Scientist: A phenylalanine on a strand of the target, a PKD domain-containing protein from Halorubrum, stands out beside acidic loops. Our binder is a nanobody, numbered sequentially.

Target: MDSLADLALGDVNLFNETEDVLTGTVTITGPGDETVLSESFELPPESDDEDTNENSDEDGVTAYEDVWTEPGTYEASVELDSESEVQGESTASESISIDNTSEEMLAIAFGMEEVDDAIGFMVGESLSDFAQA

Starting binder: QVQLVESGGGLVQAGGSLRLSCAASGRIRRTYLIGWFRQAPGKEREFVAVVTYSGASTDYAHSVKGRFTISRDNAKNTVYLQMNSLKPEDTAVYYCAVFSPFIPDPSYYYWGQGTQVTVSS

Predicted starting complex, target first:
């Protein structure tokens, strides 16, 4: 069992850390300028601690598999619908580098309280990578 | 806000065991990790062990793998570090931390106050 499979469900993962339902679109363009992901999403906030008994891992997280087609530089972007702005931001984009297509994943987090940016992008492979920064 | 309180440190002879506890209060998001770090005098803080919110996945620093076990109590908001076969080089202040795996900057982690572990030969 891969250590990050418990937290992240696929190649690209969206995390809603706000108190609101977020709707929008995620788009990823690959090294050859080919669109490898273009999906709309409706992402509810994470439910409270007690309400995980019957609900799935859909609360606060959406994941997309089979996005990385080859090693290289990808352009990731999100566009939130007008009713879903996070701290006054509705769009964000990032250039990311994927070297290990079978293990690396992208996380996009909305509403992280610990940082100034309303929408954050991170790439990682293992729990210890994130703990040893 | 998350508040963390470590306990269980103390003085122990080499080869002995200790169990550290980290009691958390406040909301911990399911995406967050809970970990143990340590800092010996004059050295930088270093990673020891980490567990996912669900308790299903763990990872360890090479120097402690096979000797230390991290676990989370499903019924409580508490994480444990079972330390076996302790060595003098394990002597340090041990810190519990809660953090986002997607913000790898320790200045953004929630830290406890630390508990002293001293391993005598």

Colleague: Every structure and effect here comes from computational prediction, with nothing measured.

Scientist: Rate T52L, in the binder's CDR2, as positive, negative or null for affinity. The starting complex is too uncertain to assign Thr52 any contacts.

Colleague: Positive, most likely. Leu52 rests against the target's Leu7, perhaps providing a hydrophobic foothold. This becomes the parent sequence.

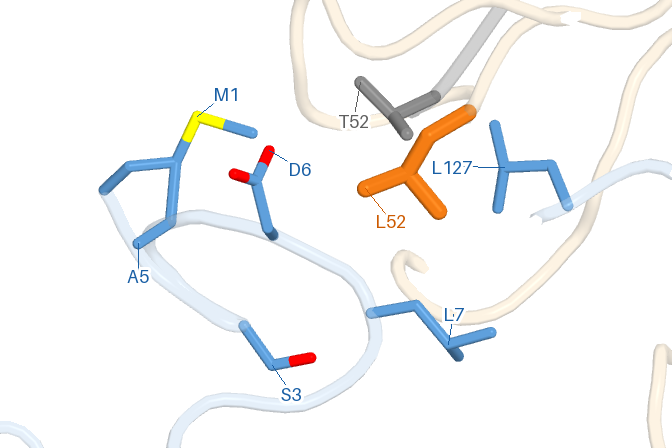
T52L near target Leu7, with the old side chain gray, the new one orange and target residues blue. In every panel, a dashed line is a polar contact in that particular model; the text follows the consensus of the predictions, so the two can differ.

Scientist: Will G55M let the binder engage more strongly? Its Gly55, also in CDR2, has no consistent partner.

Colleague: Yes, more strongly in the prediction, so it carries forward. The binder repositions, and Met55 covers target Leu7, Ala8, Leu9, Phe15 and Val61, probably burying a nonpolar patch that glycine cannot reach.

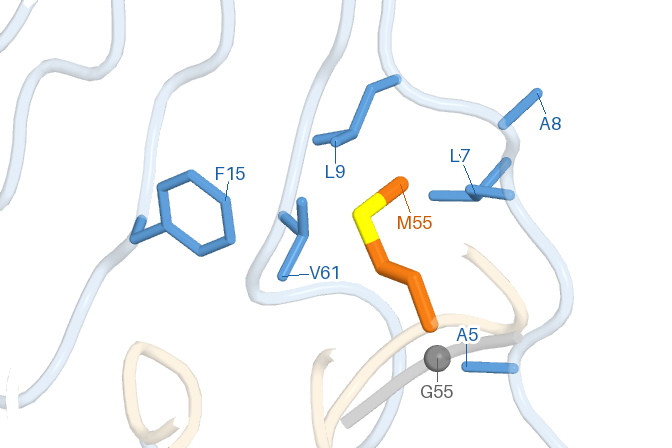
G55M, with the old binder overlaid on the new pose, near target Leu9, Phe15 and Val61.

Scientist: Should T31Y bind worse than the parent sequence? Thr31, in CDR1, touches target Phe15 and hydrogen-bonds to Glu17.

Colleague: Yes, it is predicted to bind worse. Tyrosine reaches target Ala109, Met112 and Glu114 but gives up the Glu17 bonds, while binder Tyr32 loses its Glu114 bond. The added reach apparently doesn't compensate.

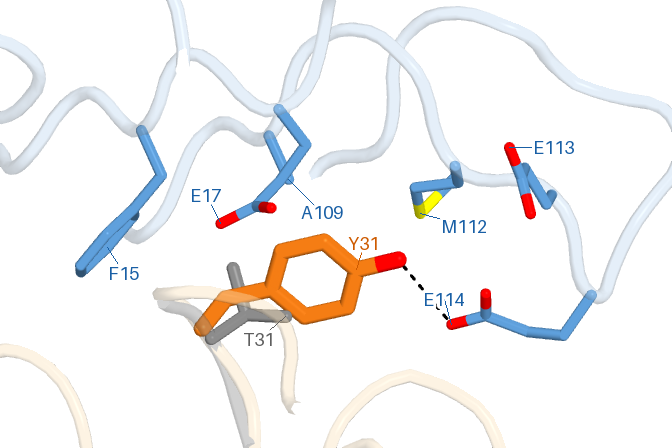
T31Y among target Phe15, Glu17, Met112 and Glu114.

Scientist: Does L52G improve binding, or is it a liability? Leu52 now lies against target Leu9 and Phe15.

Colleague: It's a large predicted liability. Glycine holds no lasting contact and the binder moves. Leucine outperforming both threonine and glycine suggests this spot needs nonpolar bulk.

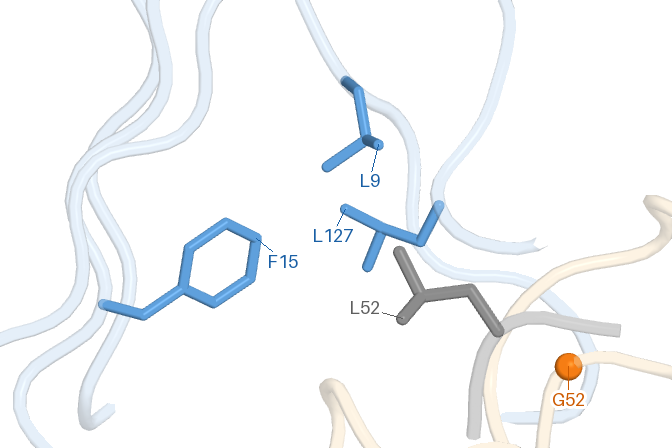
L52G beside target Leu9 and Phe15.

Scientist: V50F: good idea or bad idea? Val50, in CDR2, touches target Leu127.

Colleague: Bad idea; predicted binding drops sharply. The variant has no reliable placement on the target, so I can only infer that the ring is too bulky.

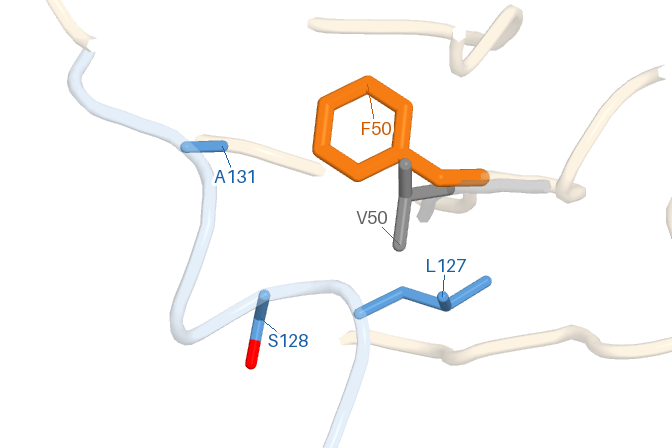
V50F near target Leu127, Ser128 and Ala131.

Scientist: How would you rate Y32D? Tyr32, in CDR1, leans on target Glu114 and hydrogen-bonds to it.

Colleague: Negative, most likely. Aspartate finds no stable partner, and binder Arg29 loses its salt bridge to target Glu113. A short acid is presumably repelled by these glutamates.

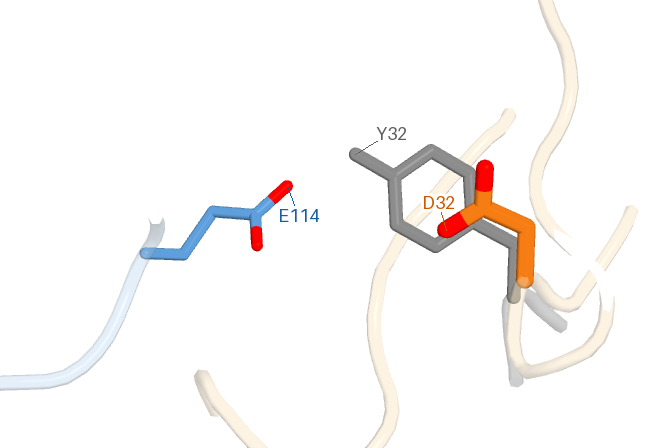
Y32D beside target Glu114.

Scientist: Will P101E strengthen engagement? Pro101, in CDR3, sits against target Phe130.

Colleague: No, the predicted hold is much weaker. The binder reorients, with glutamate meeting target Ser126 and Leu127 and bonding to the latter's backbone. A flexible, charged residue is probably a poor substitute for proline against an aromatic ring.

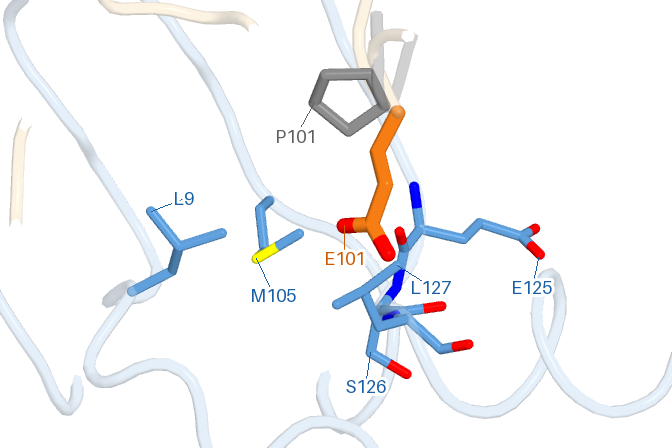
P101E, with the old binder overlaid on the new pose, near target Ser126 and Leu127.

Scientist: Should the R30L variant bind worse? Arg30, in CDR1, hydrogen-bonds to the target backbone at Asn16, Pro44 and Pro45, bonds to Glu46 through its own backbone, and touches Gly60.

Colleague: No, it should bind better, by the prediction, and becomes the parent sequence. Leu30 keeps the Glu46 and Gly60 contacts, adds target Val61 and makes a backbone bond to Glu17. Nonpolar fit may outweigh arginine's hydrogen bonds, even on this acidic target.

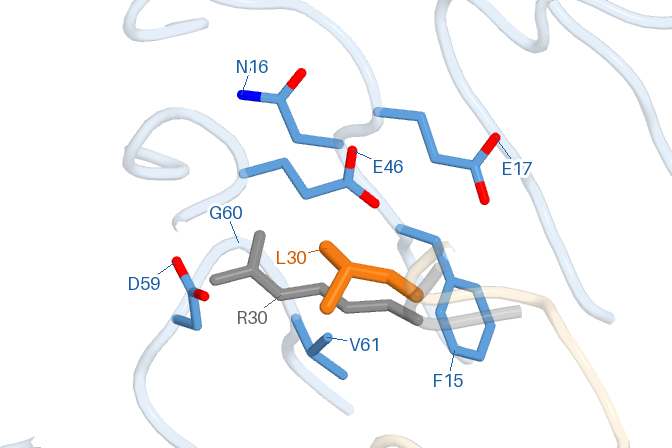
R30L among target Glu17, Glu46, Gly60 and Val61.

Scientist: Is S100N an improvement or a liability? Ser100, in CDR3, touches target Glu114.

Colleague: Neither; it's predicted to be neutral, so serine stays. Asparagine hydrogen-bonds to Glu114, but that may merely replace a bond to water.

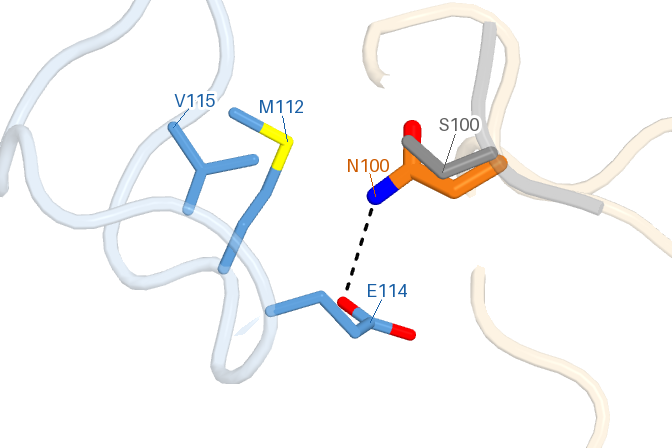
S100N beside target Glu114 and Val115.

Scientist: Good idea or bad, S54G? Ser54, in CDR2, only grazes target Phe15, Asp57 and Val61.

Colleague: Bad idea; modelled binding falls steeply. Glycine still brushes Val61, while binder Arg29 and Leu30 lose bonds to target Glu46. The local contacts don't explain so large a loss, though glycine might loosen the loop.

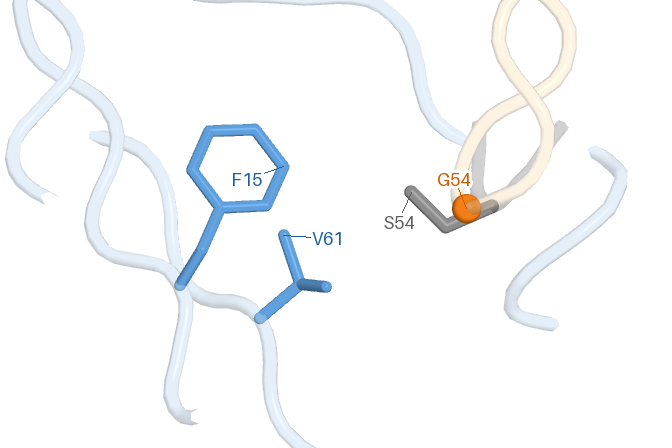
S54G near target Phe15 and Val61.

Scientist: Rate Y109I for affinity. Tyr109, in CDR3, lies against target Gln132 and hydrogen-bonds to the backbone of Phe130 and Gln132.

Colleague: Negative, most likely. Isoleucine keeps no regular contact, presumably lacking the reach and hydroxyl to hold the target's tail.

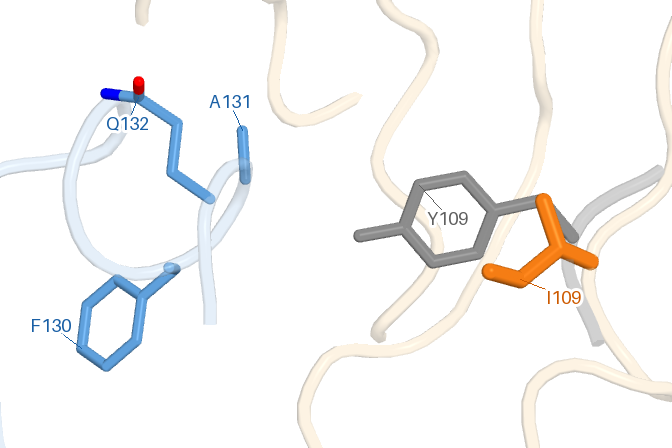
Y109I near target Phe130 and Gln132.

Scientist: Will L30Y engage more strongly? Leu30 touches target Glu46, Gly60 and Val61, with backbone bonds to Glu17 and Glu46.

Colleague: No, less strongly in the model. Tyrosine reaches target Phe15 and the Ser47 backbone, but the backbone bonds from binder positions 30 and 31 to Glu17 disappear. Leucine, more compact than tyrosine or arginine, seems to seat the loop better.

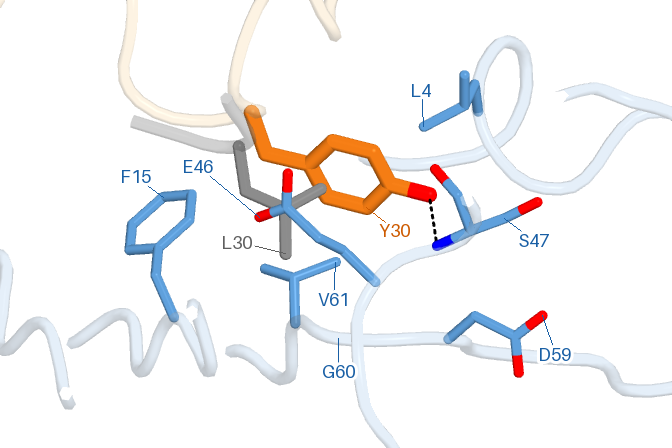
L30Y among target Phe15, Glu46, Ser47 and Val61.

Scientist: Would you expect D59Q to bind worse than the parent sequence? Binder Asp59, in CDR2, hydrogen-bonds to target Ser126 and Ser128 and touches Leu127.

Colleague: Yes, far worse in the prediction. The binder settles differently, with glutamine over at target Ser3, Asp6 and Leu7. The short carboxylate probably caps the start of the Leu127 helix, which a longer, neutral amide does poorly.

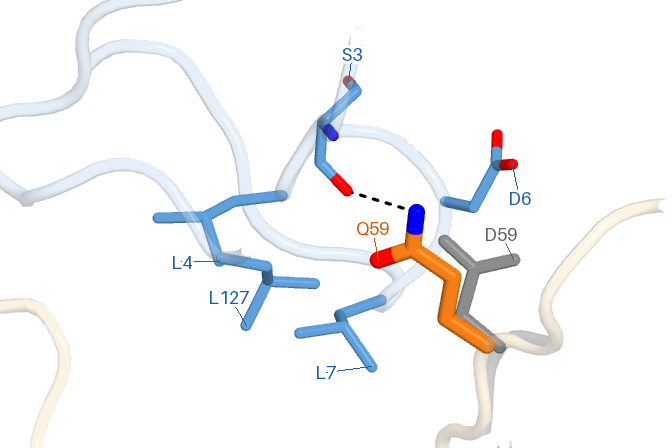
D59Q, with the old binder overlaid on the new pose, near target Ser3, Asp6 and Leu7.

Scientist: Does F102I help or hurt? Phe102, in CDR3, nestles among target Ala109, Met112, Gly120, Phe121 and Met122.

Colleague: It's a major predicted liability. Isoleucine reaches only target Met112 and Val115, apparently leaving the hydrophobic pocket underfilled.

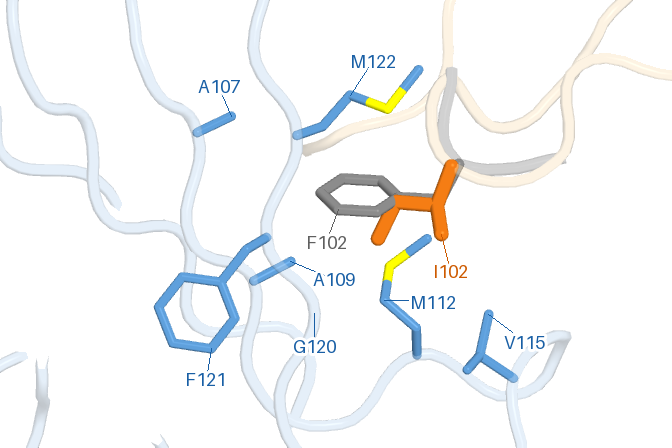
F102I near target Ala109, Met112, Val115 and Met122.

Scientist: And T58S, good idea or bad? Thr58, in CDR2, just skims target Leu127.

Colleague: Neither, really. Predicted binding holds steady, and threonine stays. Serine skims Leu127 too, suggesting the methyl group contributes little.

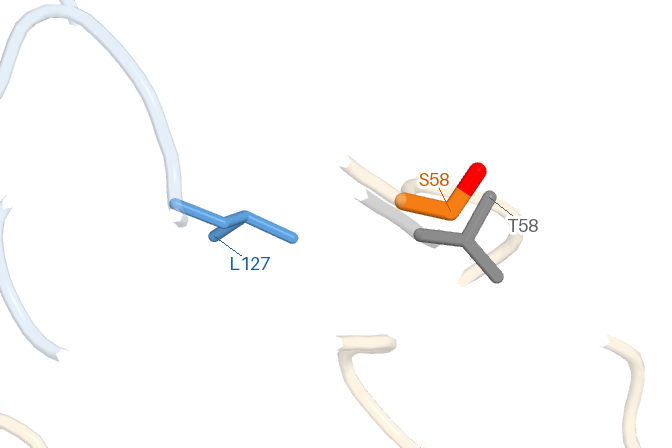
T58S beside target Leu127.

Scientist: Positive, negative or null for F102Y? The parent sequence has Phe102 in that pocket around target Ala109 and Met122.

Colleague: Strongly negative, most likely. The binding arrangement changes, moving tyrosine to target Leu9, Phe15 and Val61, and binder Asp59 loses its bond to target Ser126. The pocket seems to need a ring yet not to accommodate a hydroxyl.

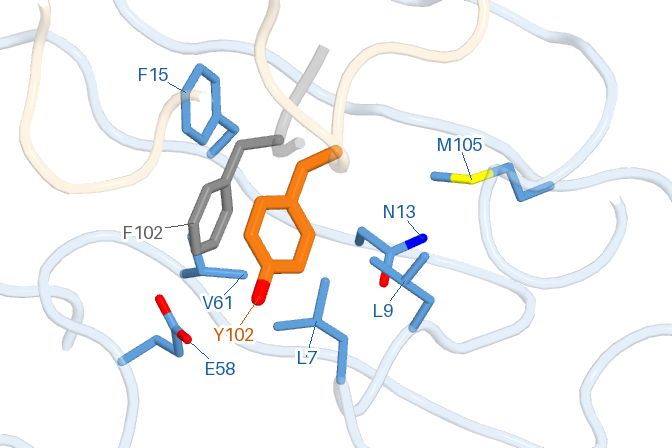
F102Y, with the old binder overlaid on the new pose, near target Leu9, Phe15 and Val61.

Scientist: Which design comes out best?

Colleague: T52L+G55M+R30L, with a confidently modelled interface and far better predicted binding than the start: QVQLVESGGGLVQAGGSLRLSCAASGRIRLTYLIGWFRQAPGKEREFVAVVLYSMASTDYAHSVKGRFTISRDNAKNTVYLQMNSLKPEDTAVYYCAVFSPFIPDPSYYYWGQGTQVTVSS

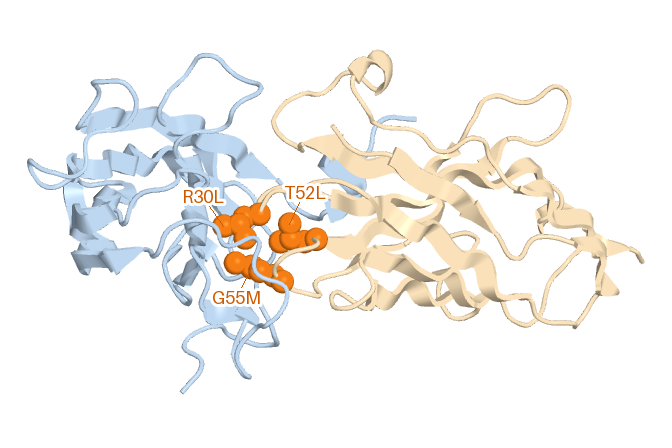
The final complex, with the target pale blue, the binder pale orange and the mutated side chains as orange spheres.

Scientist: What does this target want from a binder?

Colleague: The predictions favor well-fitted nonpolar side chains: binder Leu52 and Met55 over target Leu9 and Phe15, Leu30 against Val61, a small Val50 at Leu127, Pro101 at Phe130, and Phe102 in the pocket by Met122.

They also favor specific polar anchors: binder Thr31 to target Glu17, Tyr32 to Glu114, Asp59 to Ser126 and Ser128, and Tyr109 to the tail's backbone. Binder Arg27 and Arg29 form salt bridges with the acidic loops, though no variant tests them.

On the binder, positions 58 and 100 tolerate the conservative mutations tried. The predictions argue against aromatic bulk at 30, 31 or 50, glycine at 52 or 54, acids at 32 or 101, and replacing Asp59, Phe102 or Tyr109. Even an added hydroxyl at 102 is heavily disfavored.